# Refining a minibinder against DNA-3-methyladenine glycosylase I

The target was DNA-3-methyladenine glycosylase I from Chloroflexota, possibly a single domain of it. The starting design was a 79-residue, three-helix minibinder.

Target sequence: MEATETTDQAHDHRAPQQIVPQRTGDYLEVMSKAIFQTGISWKVVENKWPGIHDAFRGFDHRLVASFNEAELAELSADPRVIRNRRKIEAIVDNARTMLDLEEQHGGFQNYLRSHGDFDATVAELRKRFKFLGEMGCFYFLYVVGEEVPSYEDWCRSRGREPMTAAAPKGA

Starting design: MSLFEYLEEKARREMREAIRVIRKRAAASGLSSAEKRKKVSNDIFFAMYALMSELRQILSENGVTNAEEIVDEIFDRIQ

Predicted starting complex, target first:
């Protein structure tokens, strides 16, 4: 039984590893990690992830979407999970949303690719999914293998110079 | 030094070091110029994002309720 590859991308200053989603649950899992990573050390999230994965039933989106109030309460008290009730509720709501969108579009990837460009996709994700900010959307899209802008393009689209640019003379 | 000033200095120092490491690592790779630029770009973005999360955690642990706004301001100031 060979070990799962473990990478602390935040500690190593590396982009996270990308996946090729095999089912809608894979999208739910990546989105949920993005949600938990907001305001928590990524090392802590990575260390707890095997327990979180098990607590959320392997992120089977149909099972997660079916969670009732009693199951939410159990998750919120589970020491294996990052015990933030609002994030846990958001993940369950997001599973329900993913279930609906995959039905409507004949697959979740089809939904993701129906918006035209990155900015439109981010706007749509933030409209439909809870607890997902702009940076979380970038993380999500990158990890699931969707097109994202370069860091430089992202900075300039917001009227900022990337930190990689040389300082202007005389500044 | 205020908590804000401390965190701004920490962010500035740690981002400079991250960028230095990322560029040095890419320069030592066997990647093409285009691949190096893409890798550096992605690594910097995610280093920034991870550090933003760390700063939000520190602020929250210190009882700050508008941590997201403060972290956004810090990163506006150091970019």
């Amino acid at each position: 039984m060979e070990a799962t590859e473990t990478t602390d991308q935040a500690h190593d200053h590396r982009a996270p590893q990308q996946i090729v989603p095999q089912r809608t649950g894979d999208y739910l899992e990546v989105m949920s990690k993005a949600i938990f990573q907001t305001g928590i050390s990524w090392k802590v999230v990575e260390n707890k992830w095997p327990g979180i994965h098990d607590a959320f039933r392997g992120f089977d989106h149909r099972l997660v979407a079916s969670f009732n109030e009693a199951e939410l309460a159990e998750l919120s008290a589970d020491p294996r999970v990052i015990r933030n009730r609002r994030k846990i509720e958001a993940i369950v709501d997001n599973a329900r949303t993913m279930l609906d969108l995959e039905e409507q579009h004949g697959g979740f990837q089809n939904y993701l690719r129906s918006h035209g460009d990155f900015d439109a996709t981010v706007a749509e994700l933030r409209k439909r999914f809870k607890f997902l900010g702009e940076m979380g959307c970038f993380y999500f899209l990158y990890v699931v293998g969707e097109e994202v802008p370069s860091y430089e393009d992202w900075c300039r689209s917001r009227g900022r110079e990337p930190m990689t640019a040389a300082a202007p003379k005389g500044a | 030094m205020s908590l804000f000033e401390y965190l701004e200095e920490k962010a500035r120092r740690e981002m400079r070091e991250a960028i230095r490491v990322i560029r040095k690592r890419a320069a030592a790779s066997g990647l093409s110029s285009a691949e190096k630029r893409k890798k550096v770009s992605n690594d910097i973005f995610f280093a920034m994002y991870a550090l933003m999360s760390e700063l939000r955690q520190i602020l929250s642990e210190n009882g700050v309720t508008n941590a997201e706004e403060i972290v956004d301001e810090i990163f506006d100031r150091i970019q």

Nothing here was measured: the structures were predicted, and every binding outcome was inferred from them.

The binder's helix 2 lay across the target, setting F45, F46 and Y49 against a largely aromatic surface that included target W42, F138, Y139, Y142 and Y151. Helix 1 ran past target H13 and R14, and the end of helix 3 reached target R160 and M163.

Each variant was built on the best design so far, the incumbent, and its mutations were kept only if it outranked that design. Mutations always refer to the binder.

## 1. F46Q and Q79M

F46Q with Q79M was a predicted loss for binding. In helix 2, F46 had touched target A15, P16, W42, F138, Y139 and Y142, whereas glutamine reached only P16 and Y142. The terminal residue 79 let go of target M163, and the pose shifted. A polar amide probably filled the ring's hydrophobic site poorly.

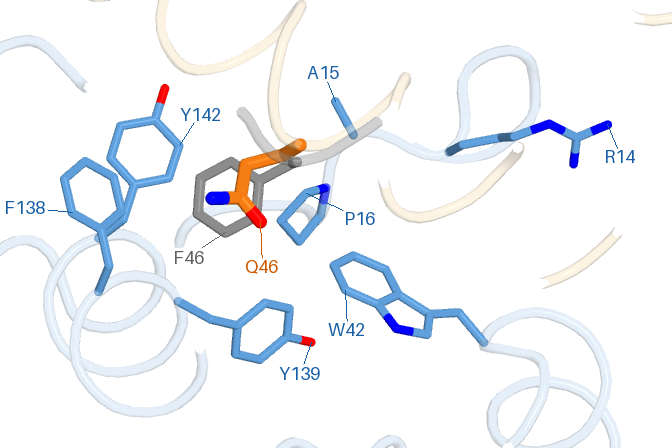
F46Q near target P16, W42 and Y142, with the old side chain gray, the new one orange and target residues blue. Dashes in these pictures mark polar contacts in a single prediction; the description keeps to bonds found in a majority of the models.

## 2. F45Y and S53F

F45Y with S53F, both in helix 2, was modelled as a probable large impairment. Tyrosine kept three aromatic neighbors but lost target M135. F53 lay against target T38, W42 and M135, giving up serine's hydrogen bonds to target W42 and the Q37 backbone. Added bulk may have suited either site badly.

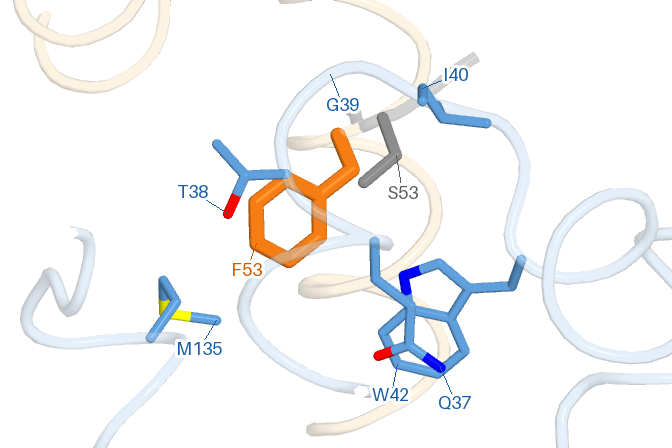
S53F beside target Q37, T38, W42 and M135.

## 3. F45E and A50L

Introducing F45E and A50L was predicted to lower binding sharply, and no reliable complex emerged. F45 had nestled among target M135, F138, Y151 and W154, where a carboxylate would be costly to bury. Leucine may also have crowded target W42, which A50 had touched.

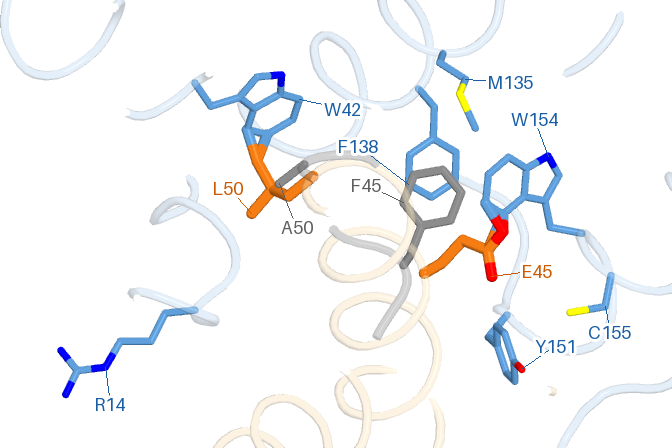
F45E and A50L with target W42, M135, F138, Y151 and W154.

## 4. R25P and Q57R

The R25P, Q57R variant's predicted affinity seemed about the same as the incumbent's, so the starting design stayed. Proline in helix 1 gave up hydrogen bonds to the target's D12 and H13 backbone, but removed a positive charge near target R14. In helix 2, R57 traded target I40 and S41 for G39. Binder R23 gained a salt bridge to target E152, so gains and losses may have cancelled.

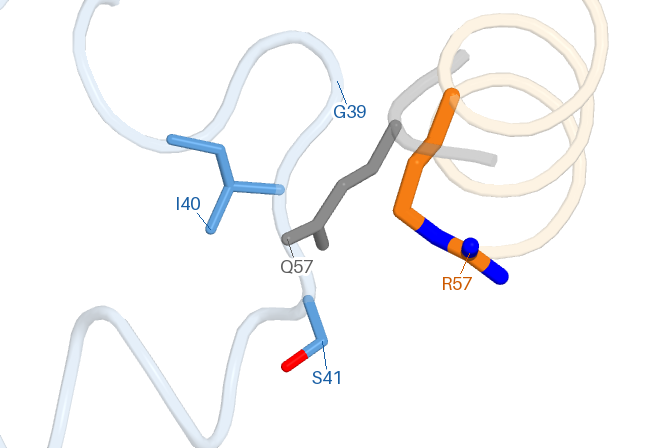
Q57R beside target G39, I40 and S41.

## 5. S41P, N42A and Y49E

According to the model, S41P, N42A and Y49E together likely diminished binding. All three lay in helix 2. Proline lost serine's hydrogen bonds to target Y151 and E152, while A42 still touched target Y142. Y49 had spanned target W42, M135, G136 and Y139, but glutamate retained only M135, probably leaving that surface poorly covered.

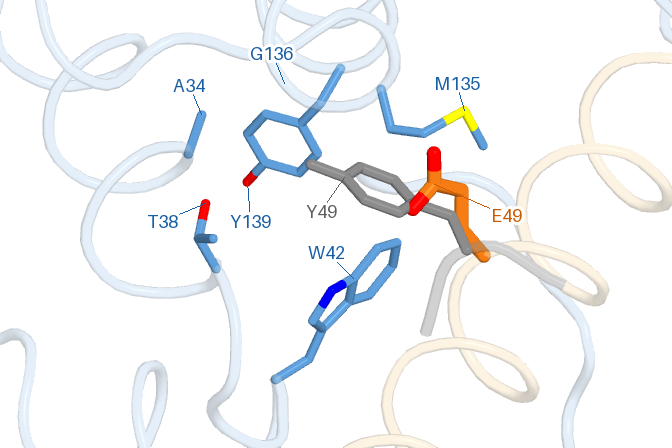
Y49E near target W42, M135, G136 and Y139.

## 6. S41P, F45M and A50G

S41P, F45M and A50G amounted to a computed loss for binding. P41 and G50 made no lasting target contact, and M45 kept target F138 and Y151 but not M135 or W154. The pose moved, perhaps because a flexible methionine covered less than the ring, or because proline and glycine unsettled helix 2.

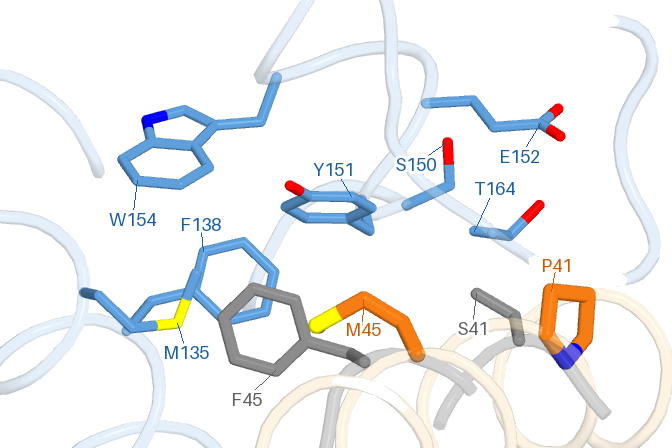
F45M and S41P with target M135, F138, Y151, E152 and W154.

## 7. R25Q and S41K

For R25Q with S41K, the prediction was a probable severe impairment, with no dependable placement on the target. R25's contacts had seemed expendable in variant 4, so suspicion fell on lysine, which may have been too long for serine's site beside target Y151 and E152.

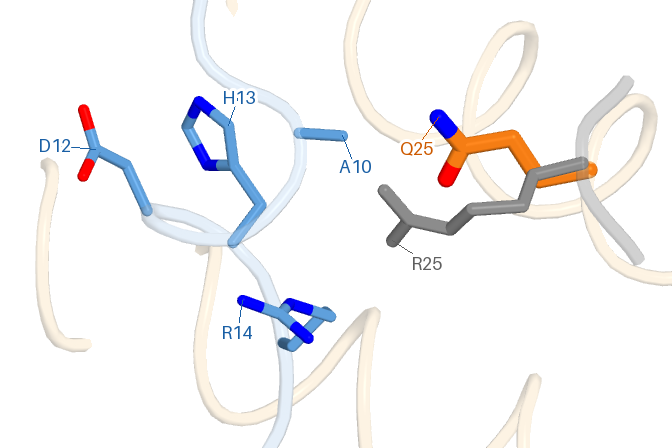
R25Q beside target D12, H13 and R14.

## 8. M15I, R20E and N42H

Introducing M15I, R20E and N42H was predicted to raise binding, and this variant became the incumbent. In helix 1, I15 touched target M163 as methionine had, and position 20 remained out of contact. N42 had met only target Y142; histidine added target F138 and V148 and a hydrogen bond to the P149 backbone. A ring that both packs and hydrogen-bonds plausibly suited this site, although it was never tested alone.

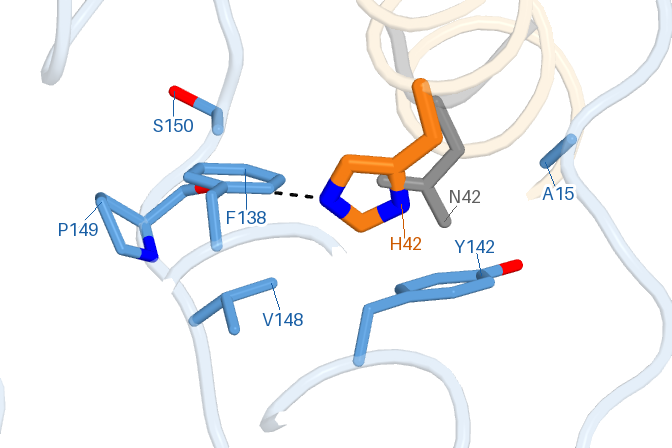
N42H among target F138, Y142, V148 and P149.

## 9. D43E and I44D

With D43E and I44D in helix 2, predicted affinity appeared higher than the incumbent's, and both were carried forward. E43 stayed against target R14 but lost a hydrogen bond to the A15 backbone. D44 kept isoleucine's contacts with target Y151 and T164 and added a hydrogen bond to T164. Binder I19 and M48 also reached that threonine, and Q79 bonded to the target's E161 backbone. A closer hold on this loop may have outweighed repulsion between D44 and target E152.

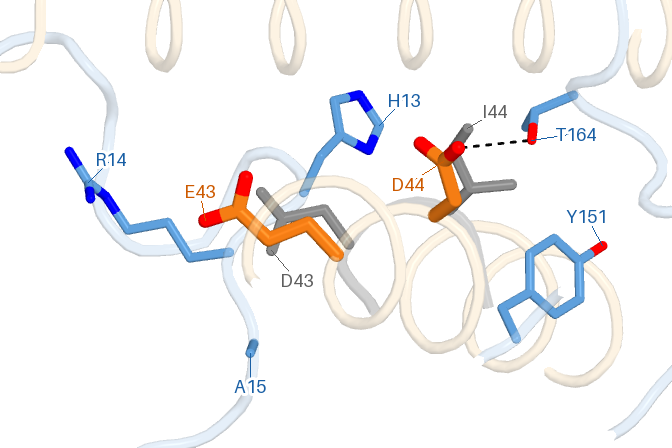
I44D and D43E with target R14, A15, Y151 and T164.

## 10. R12K and F46M

By the model's account, R12K with F46M likely diminished binding greatly, leaving no trustworthy pose. R12, in helix 1, had only grazed target G170 and A171. The likelier cause was position 46, where methionine, though hydrophobic, lacked a flat face to offer the target's aromatic rings.

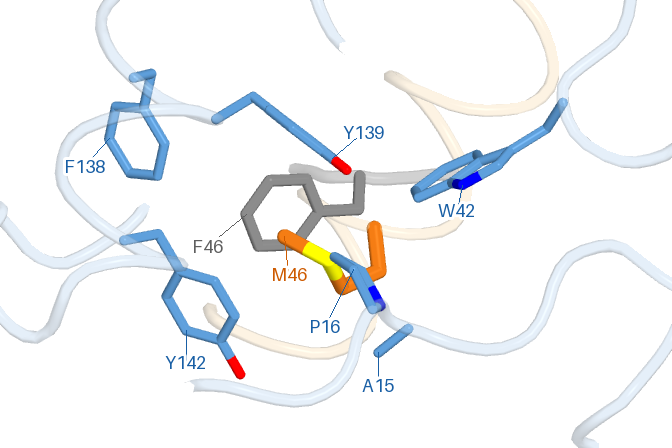
F46M among target W42, F138, Y139 and Y142.

## 11. R23M and R56N

R23M with R56N was a large predicted loss for binding. In helix 1, methionine gave up a faint contact with target T164; in helix 2, asparagine still touched target G39. Binder H42 lost target V148, but these modest changes did not explain the size of the drop.

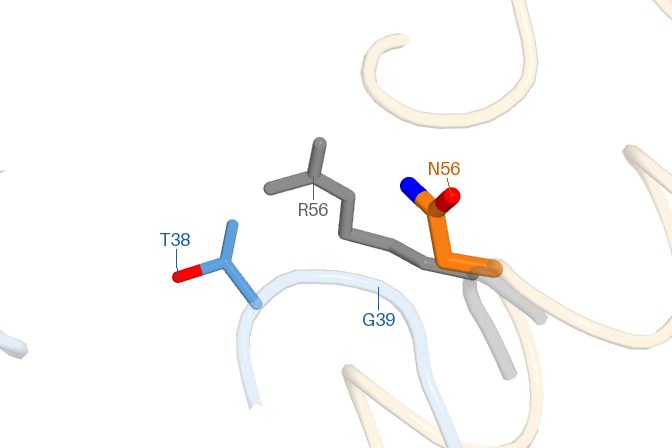
R56N beside target T38 and G39.

## 12. Y49L and Q79L

Y49L with Q79L was computed to be a probable major impairment. L49 kept target W42 and M135 but lost Y139 and G136, including a backbone hydrogen bond, suggesting that leucine was too short. L79 exchanged target E161 and M163 for a backbone bond to R160, and binder D44 and M48 came off target T164.

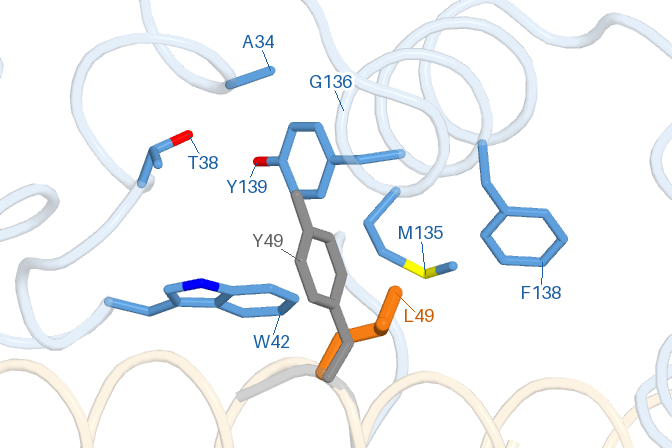
Y49L near target W42, M135, G136 and Y139.

## 13. I19A, F46I and Q79F

Introducing I19A, F46I and Q79F was expected to lower binding steeply, and the binder found no convincing position. I19, in helix 1, had rested on target T164, and Q79 on M163. Branched isoleucine probably could not reproduce F46's broad packing, though all three mutations may have contributed.

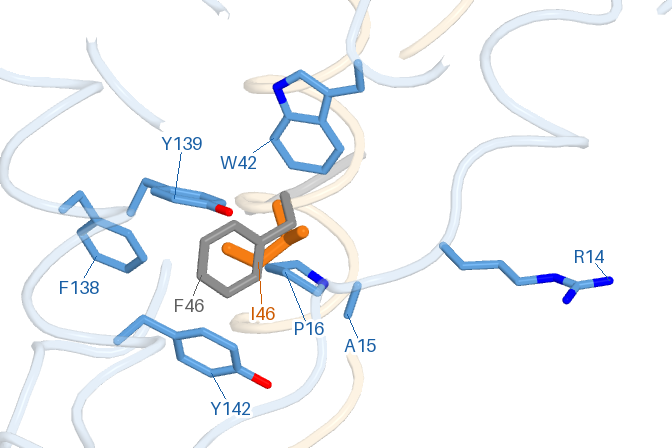
F46I among target P16, W42, F138, Y139 and Y142.

## 14. R12A, F45R and F46Y

The R12A, F45R, F46Y variant's modelled affinity seemed far below the incumbent's, with an uncertain pose. R12 had been peripheral, but arginine put a charge into F45's hydrophobic site, and tyrosine added a hydroxyl to F46's close surroundings. Either could have disrupted the fit.

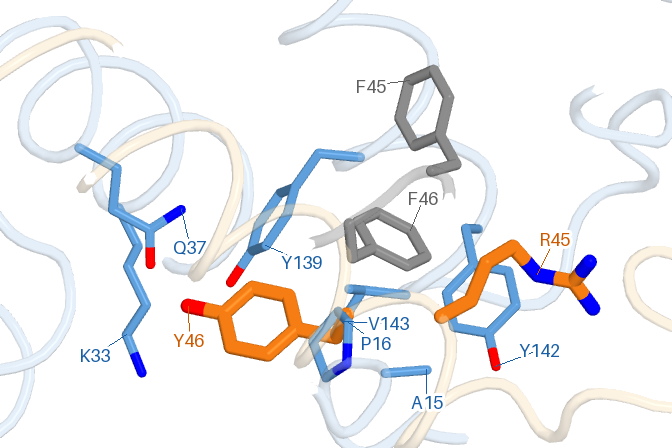
F46Y and F45R laid onto the incumbent's pose, with target P16, Q37, Y139 and Y142.

## 15. M48T, F75I and Q79N

The model suggested that M48T, F75I and Q79N likely diminished binding. In helix 2, threonine kept target M163 but lost methionine's reach to Y151 and T164. In helix 3, I75 merely brushed the M163 that phenylalanine had rested on, while N79 preserved glutamine's contacts. Smaller side chains probably loosened the packing here.

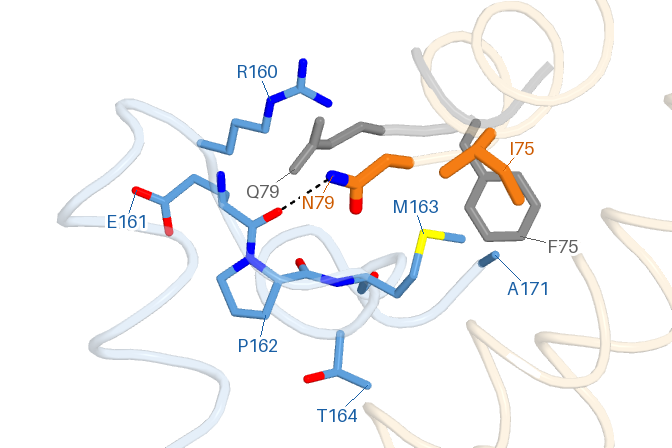
Q79N and F75I beside target E161, M163 and T164.

## 16. R16G, A47G and I78G

R16G, A47G and I78G were a heavy predicted loss for binding. Positions 16 and 47 had little target contact before or after, while G78 nearly lost isoleucine's hold on target M163. Binder V21 and R25 also lost contacts with target H13. A glycine in each helix may have weakened the fold itself.

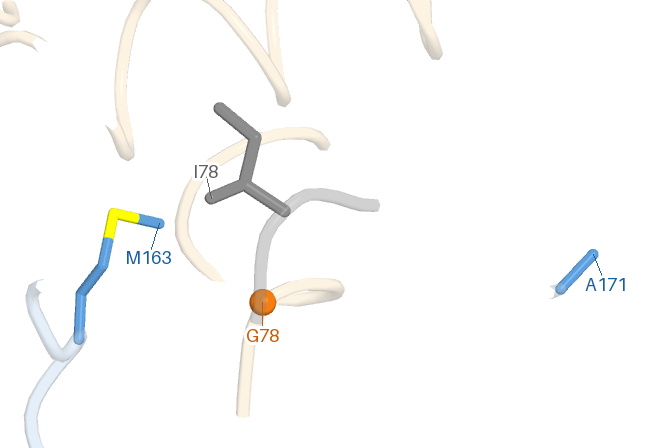
I78G near target M163 and A171.

## What the predictions favor

The best design was variant 9, carrying M15I, R20E, N42H, D43E and I44D. Its predicted binding was far better than the start's, and its modelled interface was confident.

Final design: MSLFEYLEEKARREIREAIEVIRKRAAASGLSSAEKRKKVSHEDFFAMYALMSELRQILSENGVTNAEEIVDEIFDRIQ

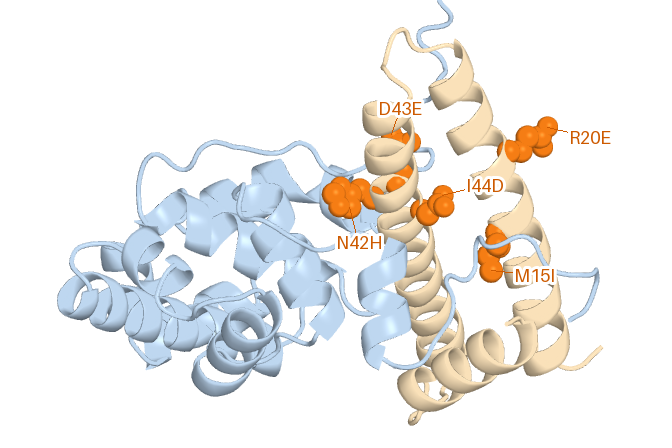
The final complex, with the target pale blue, the binder pale orange and side chains that differ from the start as orange spheres.

The predictions favored an aromatic center on binder helix 2: phenylalanine at 45 and 46 and tyrosine at 49. Every variant replacing one of them fared worse, although each carried other mutations too.

Around that center, they favored small residues at binder positions 41, 50 and 53, with serines supplying hydrogen bonds at 41 and 53. The improved designs placed histidine at 42, against target F138, Y142 and V148, and then paired glutamate at 43, by target R14, with aspartate at 44, bonded to target T164. Large hydrophobic side chains at binder 48, 75 and 78 appeared to suit target M163, while 25 and 57 tolerated change as a pair.

The changes to avoid, by these predictions, were charged or smaller side chains in the aromatic center, extra bulk at the small positions, and several glycines within the helices.